Mutations at the interface of a nanobody with a plant calpain domain-containing protein

The target is a peptidase C2 calpain domain-containing protein from lamiids, possibly a single domain of it: MRYSIHSQWRGYSAGGCQDYDSWHQNPQFRLRAMGPDASLPIHVFITLTQGVSFSRTTAGFKNFQSSHDSQMFYIGMRILKTRGRRAAYNIYLHESVGGTDYVNSREISCEMVLDPDPKGYTIVPTTIHPGEEAPFVLSVFTKASVALEAL

The starting binder is a nanobody (VHH) of 125 residues: DVQLVESGGGLVQPGGSLRLSCAASGRSFSLTRFGWFRQAPGKAREFVVAIRGDIITTDAVSLEGRFTISRDNAKNTVYLQINSLRPEDTAVYYCASRPAGKWDISFKPENMDYWGQGTLVTVSS

Predicted structure:
Amino acid sequence: MRYSIHSQWRGYSAGGCQDYDSWHQNPQFRLRAMGPDASLPIHVFITLTQGVSFSRTTAGFKNFQSSHDSQMFYIGMRILKTRGRRAAYNIYLHESVGGTDYVNSREISCEMVLDPDPKGYTIVPTTIHPGEEAPFVLSVFTKASVALEAL
Amino acid sequence: DVQLVESGGGLVQPGGSLRLSCAASGRSFSLTRFGWFRQAPGKAREFVVAIRGDIITTDAVSLEGRFTISRDNAKNTVYLQINSLRPEDTAVYYCASRPAGKWDISFKPENMDYWGQGTLVTVSS
């Protein structure tokens, strides 16, 4: 089964990666197993696909790429165990259960087994630098019944 | 690969100041994060200060704000300004780097990917 949500990095929600104070402002999503699957480990394949950039608003590094306005951003994602809540400003190593490095690609993915958690997991898809704006699609592929929802 | 070359070390008097430079090459500067470490004679290499995106991380209590990190993206160079130098600041100072966006945001010797050769700072007593 495929569960997809469309969103965007825009304005203050273009928070960039965890090297910036603005990181916690990125769009975040809760993944939660439903029904009989809620008590079992679930196998998930998560993809993040970036669309065409909205603007050239940047924190400097994209501007250094100069005339490369059509260049895709470096994107990554982190999967956190934060009690079904948005990730806070503070970053704690033990909260991460998986994620990706940052790569310059239209689409990235990670595959993992998530232990049962009634409150679910938080997915934080980002670009690498604050101010990088684009639409994106977050997709979860799993045999399990799940809810994927914006936080 | 990233290459890191430190410079600016030397002999200074107590209370003086130095600015160390770390010239970086070989990978996009914007995708790389930098920290300064030091190793005094007979001691383990220890973290001094780092800049991670717009966040400065330091072992601040022991250093009392005397160490300031900055960077010049146009020159691909990271700087360490050391003020109010003390004899106990005598050490080899190392620039080190890691990729941007790592979840482990701590700066420890074991999680840095590349190191410079170091520059010696001697503070005469």

Residues are numbered sequentially along each chain, without an antibody numbering scheme. Every structure here is a prediction, and every statement about binding rests on a computed assessment of the interface rather than a measurement.

The site consists mostly of target loops. One, from Q18 to D21, is acidic, and its D19 forms salt bridges with binder R33 in CDR1 and R52 in CDR2. Target Y74 and I128 offer a nonpolar surface to binder L31. In CDR3, binder K102 pairs with target D101, while binder W103 lies among target residues that include Q18, R78 and the helical Y92 and L93.

The first design carries G53Y in CDR2 and is predicted to be a far weaker binder than the start. The glycine only grazes target D19 and Y20, and with tyrosine the complex cannot be modelled confidently. A ring may not fit so near the target loop, or CDR2 may need a backbone conformation that glycine adopts most easily.

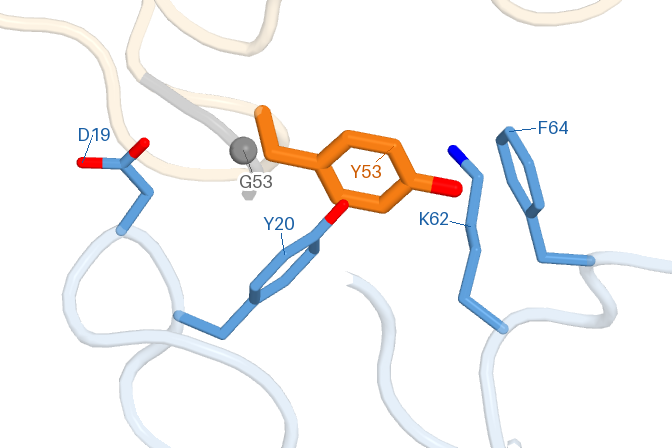
G53Y near target D19, Y20, K62 and F64, with the old side chain in gray, the new one in orange and target residues in blue, as in all close-ups. Dashes in these pictures mark polar contacts in a single prediction; the description keeps to bonds found in a majority of the models.

D104V, in CDR3, comes out far behind the starting design in the prediction. The aspartate rests against target L93, so a nonpolar replacement might seem suitable, yet the variant has no reliable pose. One possibility is that the β-branched valine disturbs the loop next to binder W103.

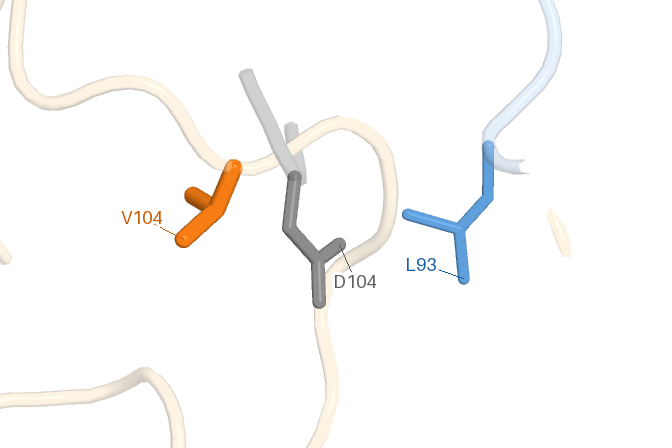
D104V beside target L93.

With D54K in CDR2, predicted affinity falls steeply. Binder D54 lies against target Y20 and hydrogen-bonds to the backbone of target D21, close to that residue's negative charge. Lysine could in principle turn this repulsion into attraction, but no dependable complex emerges, and the contacts leave the loss unexplained.

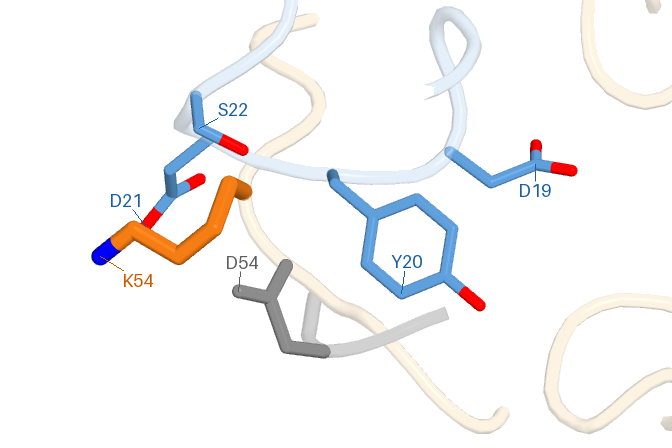
D54K laid onto the earlier design's pose, with target D19, Y20, D21 and S22.

D54N, at the same position, is predicted to be helpful and gives the best design so far. Asparagine keeps the contact with target Y20, while both the like-charge pairing and the hydrogen bond with target D21 disappear. Removing the charge while preserving the size is a plausible source of the gain. CDR1 also rearranges: binder F29 takes over target Y74 as L31 leaves Y74 and I128, binder T32 gains a hydrogen bond to target D19, and binder R33 loses one to target Y20. D54N is carried forward.

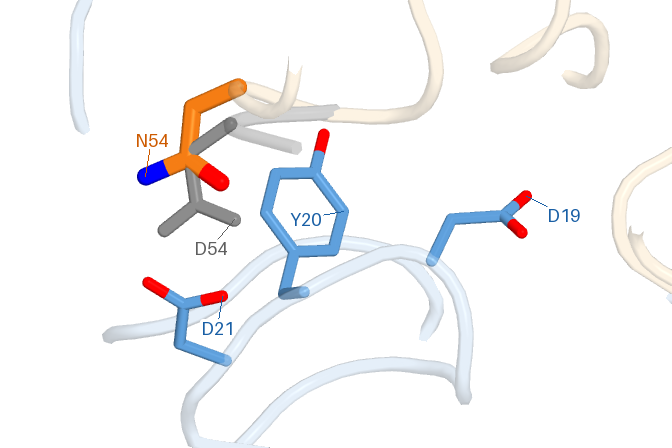
D54N with target D19, Y20 and D21.

Adding R33Q+G101S, in CDR1 and CDR3, makes a design far inferior by the score. In the D54N design, binder R33 forms a salt bridge with target D19, and the backbone of binder G101 hydrogen-bonds to target R78. The double mutant cannot be placed with confidence. Glutamine lacks the charge for that salt bridge, a likely cost, although its effect cannot be separated from that of the serine.

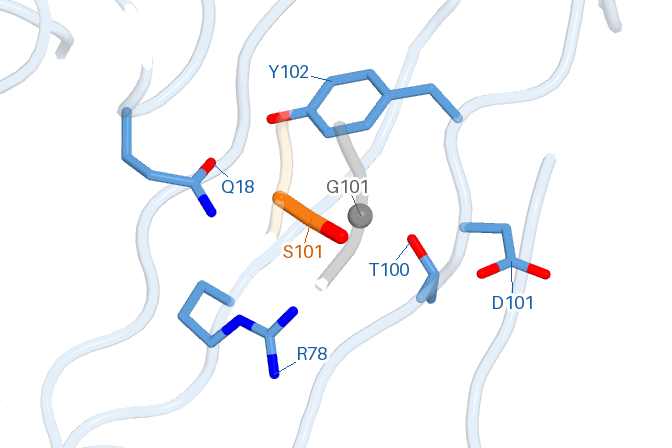
G101S laid onto the earlier design's pose, near target Q18, R78, D101 and Y102.

The conservative CDR2 mutation I55V is predicted to be very harmful. Isoleucine sits against target D21 in the best design so far, and valine, only one carbon smaller, leaves the binding mode uncertain. The extra reach of isoleucine may matter at this loop.

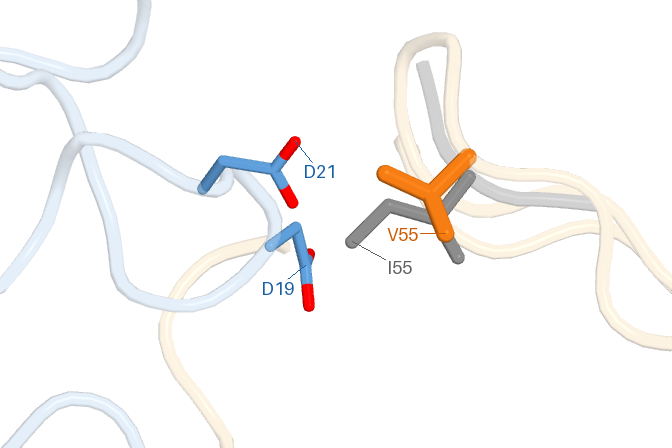
I55V laid onto the earlier design's pose, beside target D19 and D21.

I55G also comes out far behind the D54N design in the prediction. It removes the entire side chain that meets target D21 and makes the backbone more flexible, and again no trustworthy pose results. Together with valine, it suggests that position 55 tolerates shortening poorly.

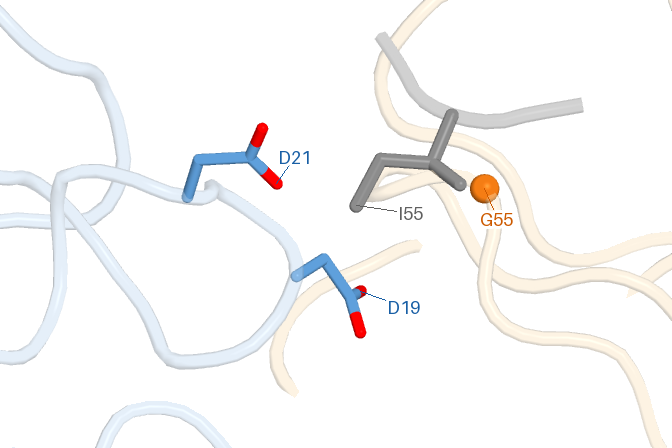
I55G beside target D19 and D21.

The CDR3 pair G101I+I105V is expected to make a stronger binder than D54N alone, and both mutations join the best design so far. The pose shifts. In place of the glycine's hydrogen bond to target R78, binder I101 lies against the rings of target Y74 and Y102 and makes a main-chain hydrogen bond with Y102. Binder residue 105 moves from target I91 to Q18. In CDR1, L31 returns to target Y74 and I128 and S30 hydrogen-bonds to target H129, while the F29 and T32 contacts are lost. Covering two aromatic rings with an aliphatic side chain is an attractive explanation, but neither mutation is tested alone, so the credit belongs to the pair.

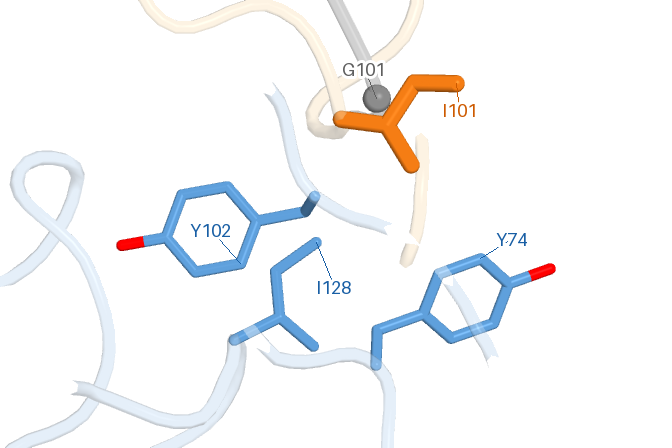
G101I with target Y74, Y102 and I128, the old binder laid onto the new pose.

On this new background, L31P in CDR1 sharply lowers predicted affinity. Leucine spans target Y74, I128 and H129, whereas proline only brushes H129, and the backbone hydrogen bond from neighbouring binder S30 to H129 is lost. Proline probably both uncovers the nonpolar patch and constrains the loop unfavorably.

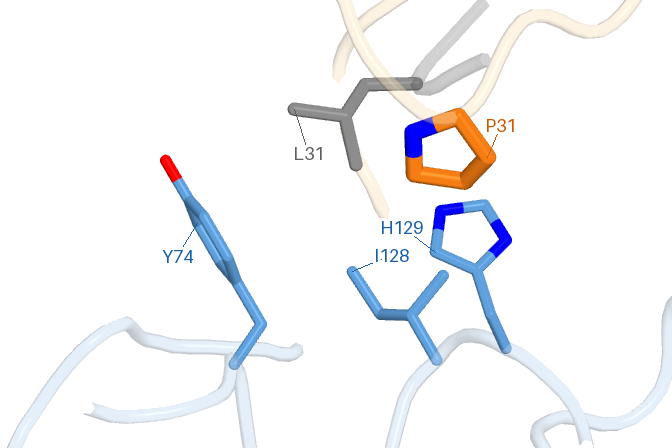
L31P facing target Y74, I128 and H129.

G53K is far inferior by the score to the best design so far. Like the glycine, lysine makes only glancing contacts, now with target Q18, D19 and N90, and it forms no salt bridge with the acidic loop. The binder shifts, so that its N54 gains hydrogen bonds to the target backbone at Q18, Y20 and I91, but its R52 loses a hydrogen bond to Q18 and its packing against D19. Binder L31 also leaves target H129. The new bonds apparently do not repay the disruption.

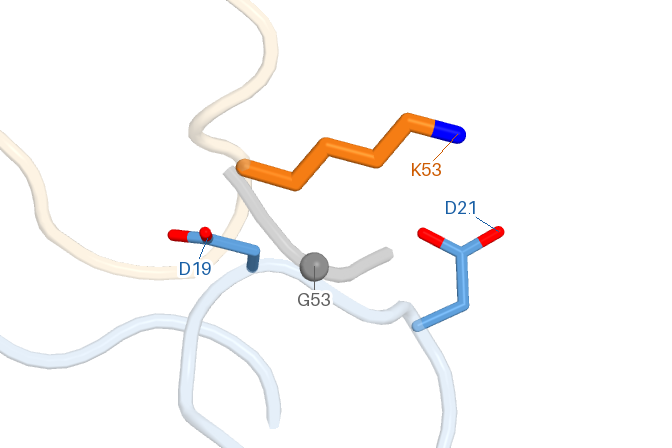
G53K near target D19 and D21, the old binder laid onto the new pose.

R33T+G53Y is expected to give a much weaker binder. Threonine cannot replace the arginine's salt bridge to target D19, and tyrosine adds bulk where glycine skims target D19 and Y20. No convincing complex is obtained. Because G53Y alone is very harmful in the prediction for the starting design, this result says little about R33T itself.

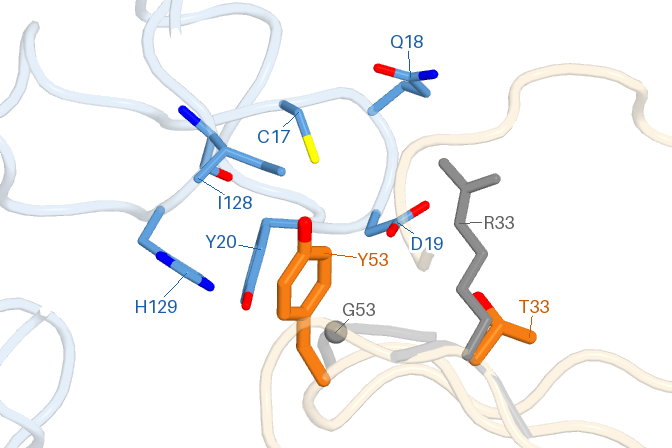
R33T+G53Y laid onto the earlier design's pose, with target Q18, D19, Y20, I128 and H129.

Predicted affinity drops a long way with N54H+A100Y, in CDR2 and CDR3. In the best design so far, binder N54 now touches target Y20, makes a main-chain hydrogen bond with D19, and bonds to both the backbone and side chain of D21. Histidine, in a shifted pose, keeps a bond to D21 but reaches toward target W23, Y89, N90 and I91. Binder Y100 meets target C17, D19 and I128 and hydrogen-bonds to D19, where alanine makes little contact, and binder I55 finds new partners. Meanwhile binder L31 loses target I128, R33 its packing against D19, and R52 its bond to Q18. These losses may outweigh the many new contacts, though the blame cannot be divided between the mutations.

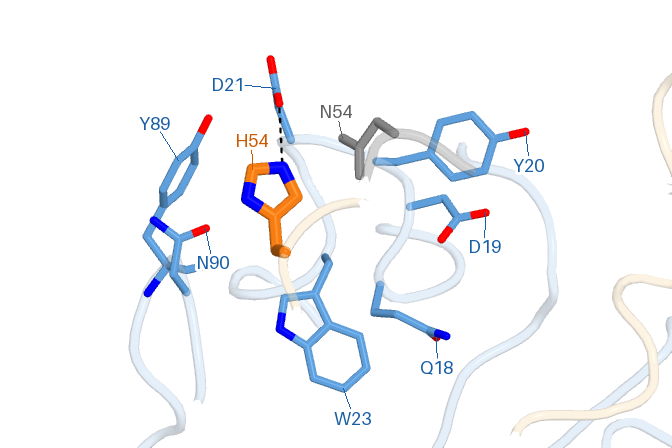
N54H with target Q18 to D21, W23, Y89 and N90, the old binder laid onto the new pose.

N54F on its own is predicted to be strongly harmful. Phenylalanine cannot make the side-chain hydrogen bonds of asparagine, and it settles against target Q18, W23, N90 and I91 as the binder moves. Target D19 loses both its salt bridge with binder R52 and its contact with binder I55. Taken with the other variants, this suggests that position 54 suits a small, neutral, polar residue.

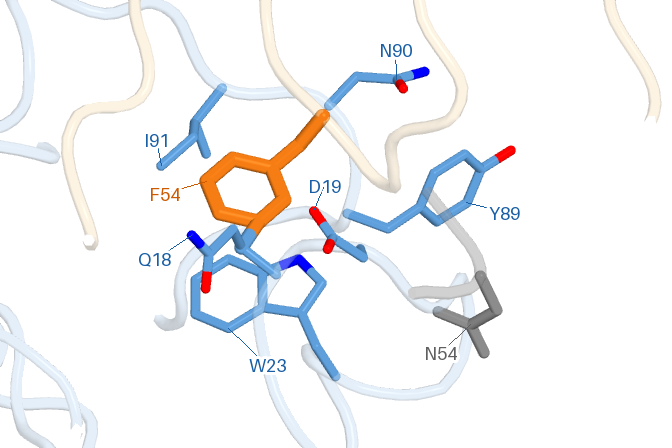
N54F among target Q18, W23, N90 and I91, the old binder laid onto the new pose.

The CDR1 design S30D+L31V finishes far behind in the prediction. Residue 30 keeps its backbone hydrogen bond to target H129, but valine holds only target I128, giving up the leucine's Y74 and H129. Binder W103 also loses target L93, while binder K102 gains a backbone hydrogen bond to target Q18. Poorer coverage of the nonpolar patch would agree with L31P, although the added negative charge may contribute too.

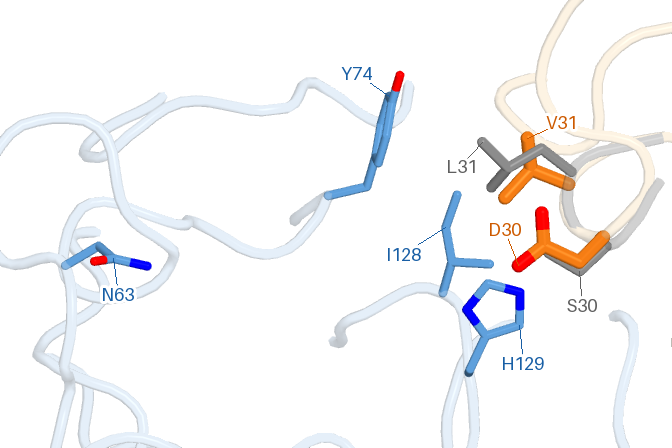
S30D+L31V with target N63, Y74, I128 and H129.

G53H+I55V, both in CDR2, is greatly inferior by the score. Histidine presses against target D19 and Y20, which glycine hardly reaches, but valine gives up the isoleucine's packing against those same residues. Binder R52 loses its hydrogen bond to target Q18, and binder S30 and L31 lose their contacts with target H129. Both positions are sensitive in single mutants, so either mutation could be responsible.

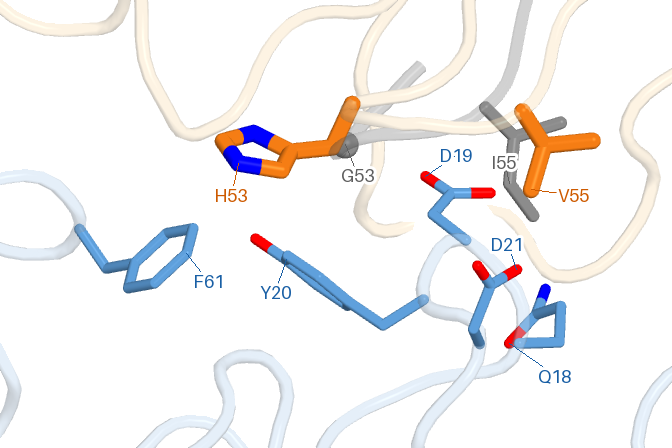
G53H+I55V near target Q18 to D21 and F61.

With G53P, the design is expected to be a far weaker binder. The glycine's slight contact with target D19 and Y20 gives way to a complex with no reliable pose. Proline is compact but restricts the backbone severely. Since aromatic, charged and cyclic replacements all fare badly, the conformational freedom of glycine may matter as well as its size.

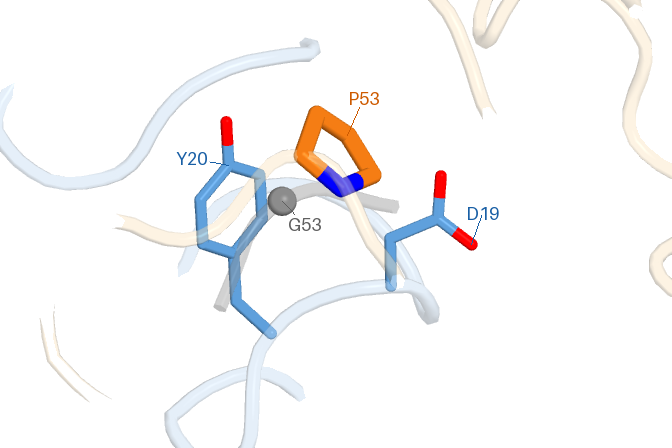
G53P beside target D19 and Y20.

Predicted affinity rises with A100M in CDR3, and the mutation is kept. Alanine lies just within reach of target D19, Y102 and I128, whereas methionine packs against D19. The only loss elsewhere is the contact of binder L31 with target H129. A flexible, unbranched side chain may fill spare room without moving the binder. Tyrosine here accompanies a shifted pose, but that design also carries N54H, so the comparison is tentative.

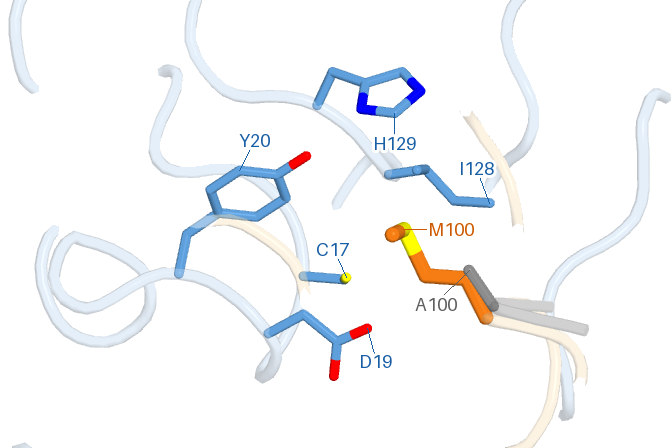
A100M with target C17, D19, Y20, I128 and H129.

The best design overall is D54N+A100M+G101I+I105V, which has a confidently modelled interface and comes out far ahead of the start in the prediction. Its sequence is: DVQLVESGGGLVQPGGSLRLSCAASGRSFSLTRFGWFRQAPGKAREFVVAIRGNIITTDAVSLEGRFTISRDNAKNTVYLQINSLRPEDTAVYYCASRPMIKWDVSFKPENMDYWGQGTLVTVSS

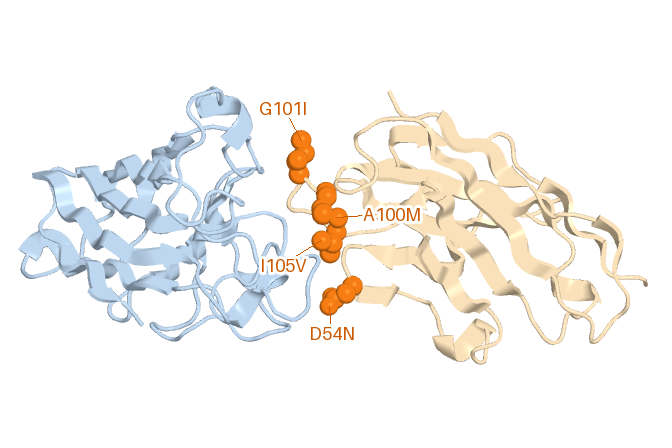
The whole final complex, with the target in pale blue, the binder in pale orange and the side chains that differ from the start as orange spheres.

The predictions favor a binder that surrounds the target's Q18 to D21 loop. Positively charged binder R33 and R52 pair with target D19, a small neutral amide at binder 54 hydrogen-bonds to D21, and binder I55 and M100 add packing around D19. Next to this loop, they favor sizeable aliphatic side chains, with binder L31 on target Y74 and I128, and binder I101, introduced together with V105, on target Y74 and Y102. Binder K102 retains its salt bridge with target D101, and binder W103 its place against target Q18, R78, Y92 and L93, although these two and R52 are never mutated.

The predictions disfavor replacing binder G53, shortening L31 or I55, placing a charge or a ring at 54, and exchanging D104 for valine. Designs lacking R33 also fare poorly, though each has a second mutation. Extra contacts are no advantage in these models when they come at the expense of the arginines' hold on target Q18 and D19.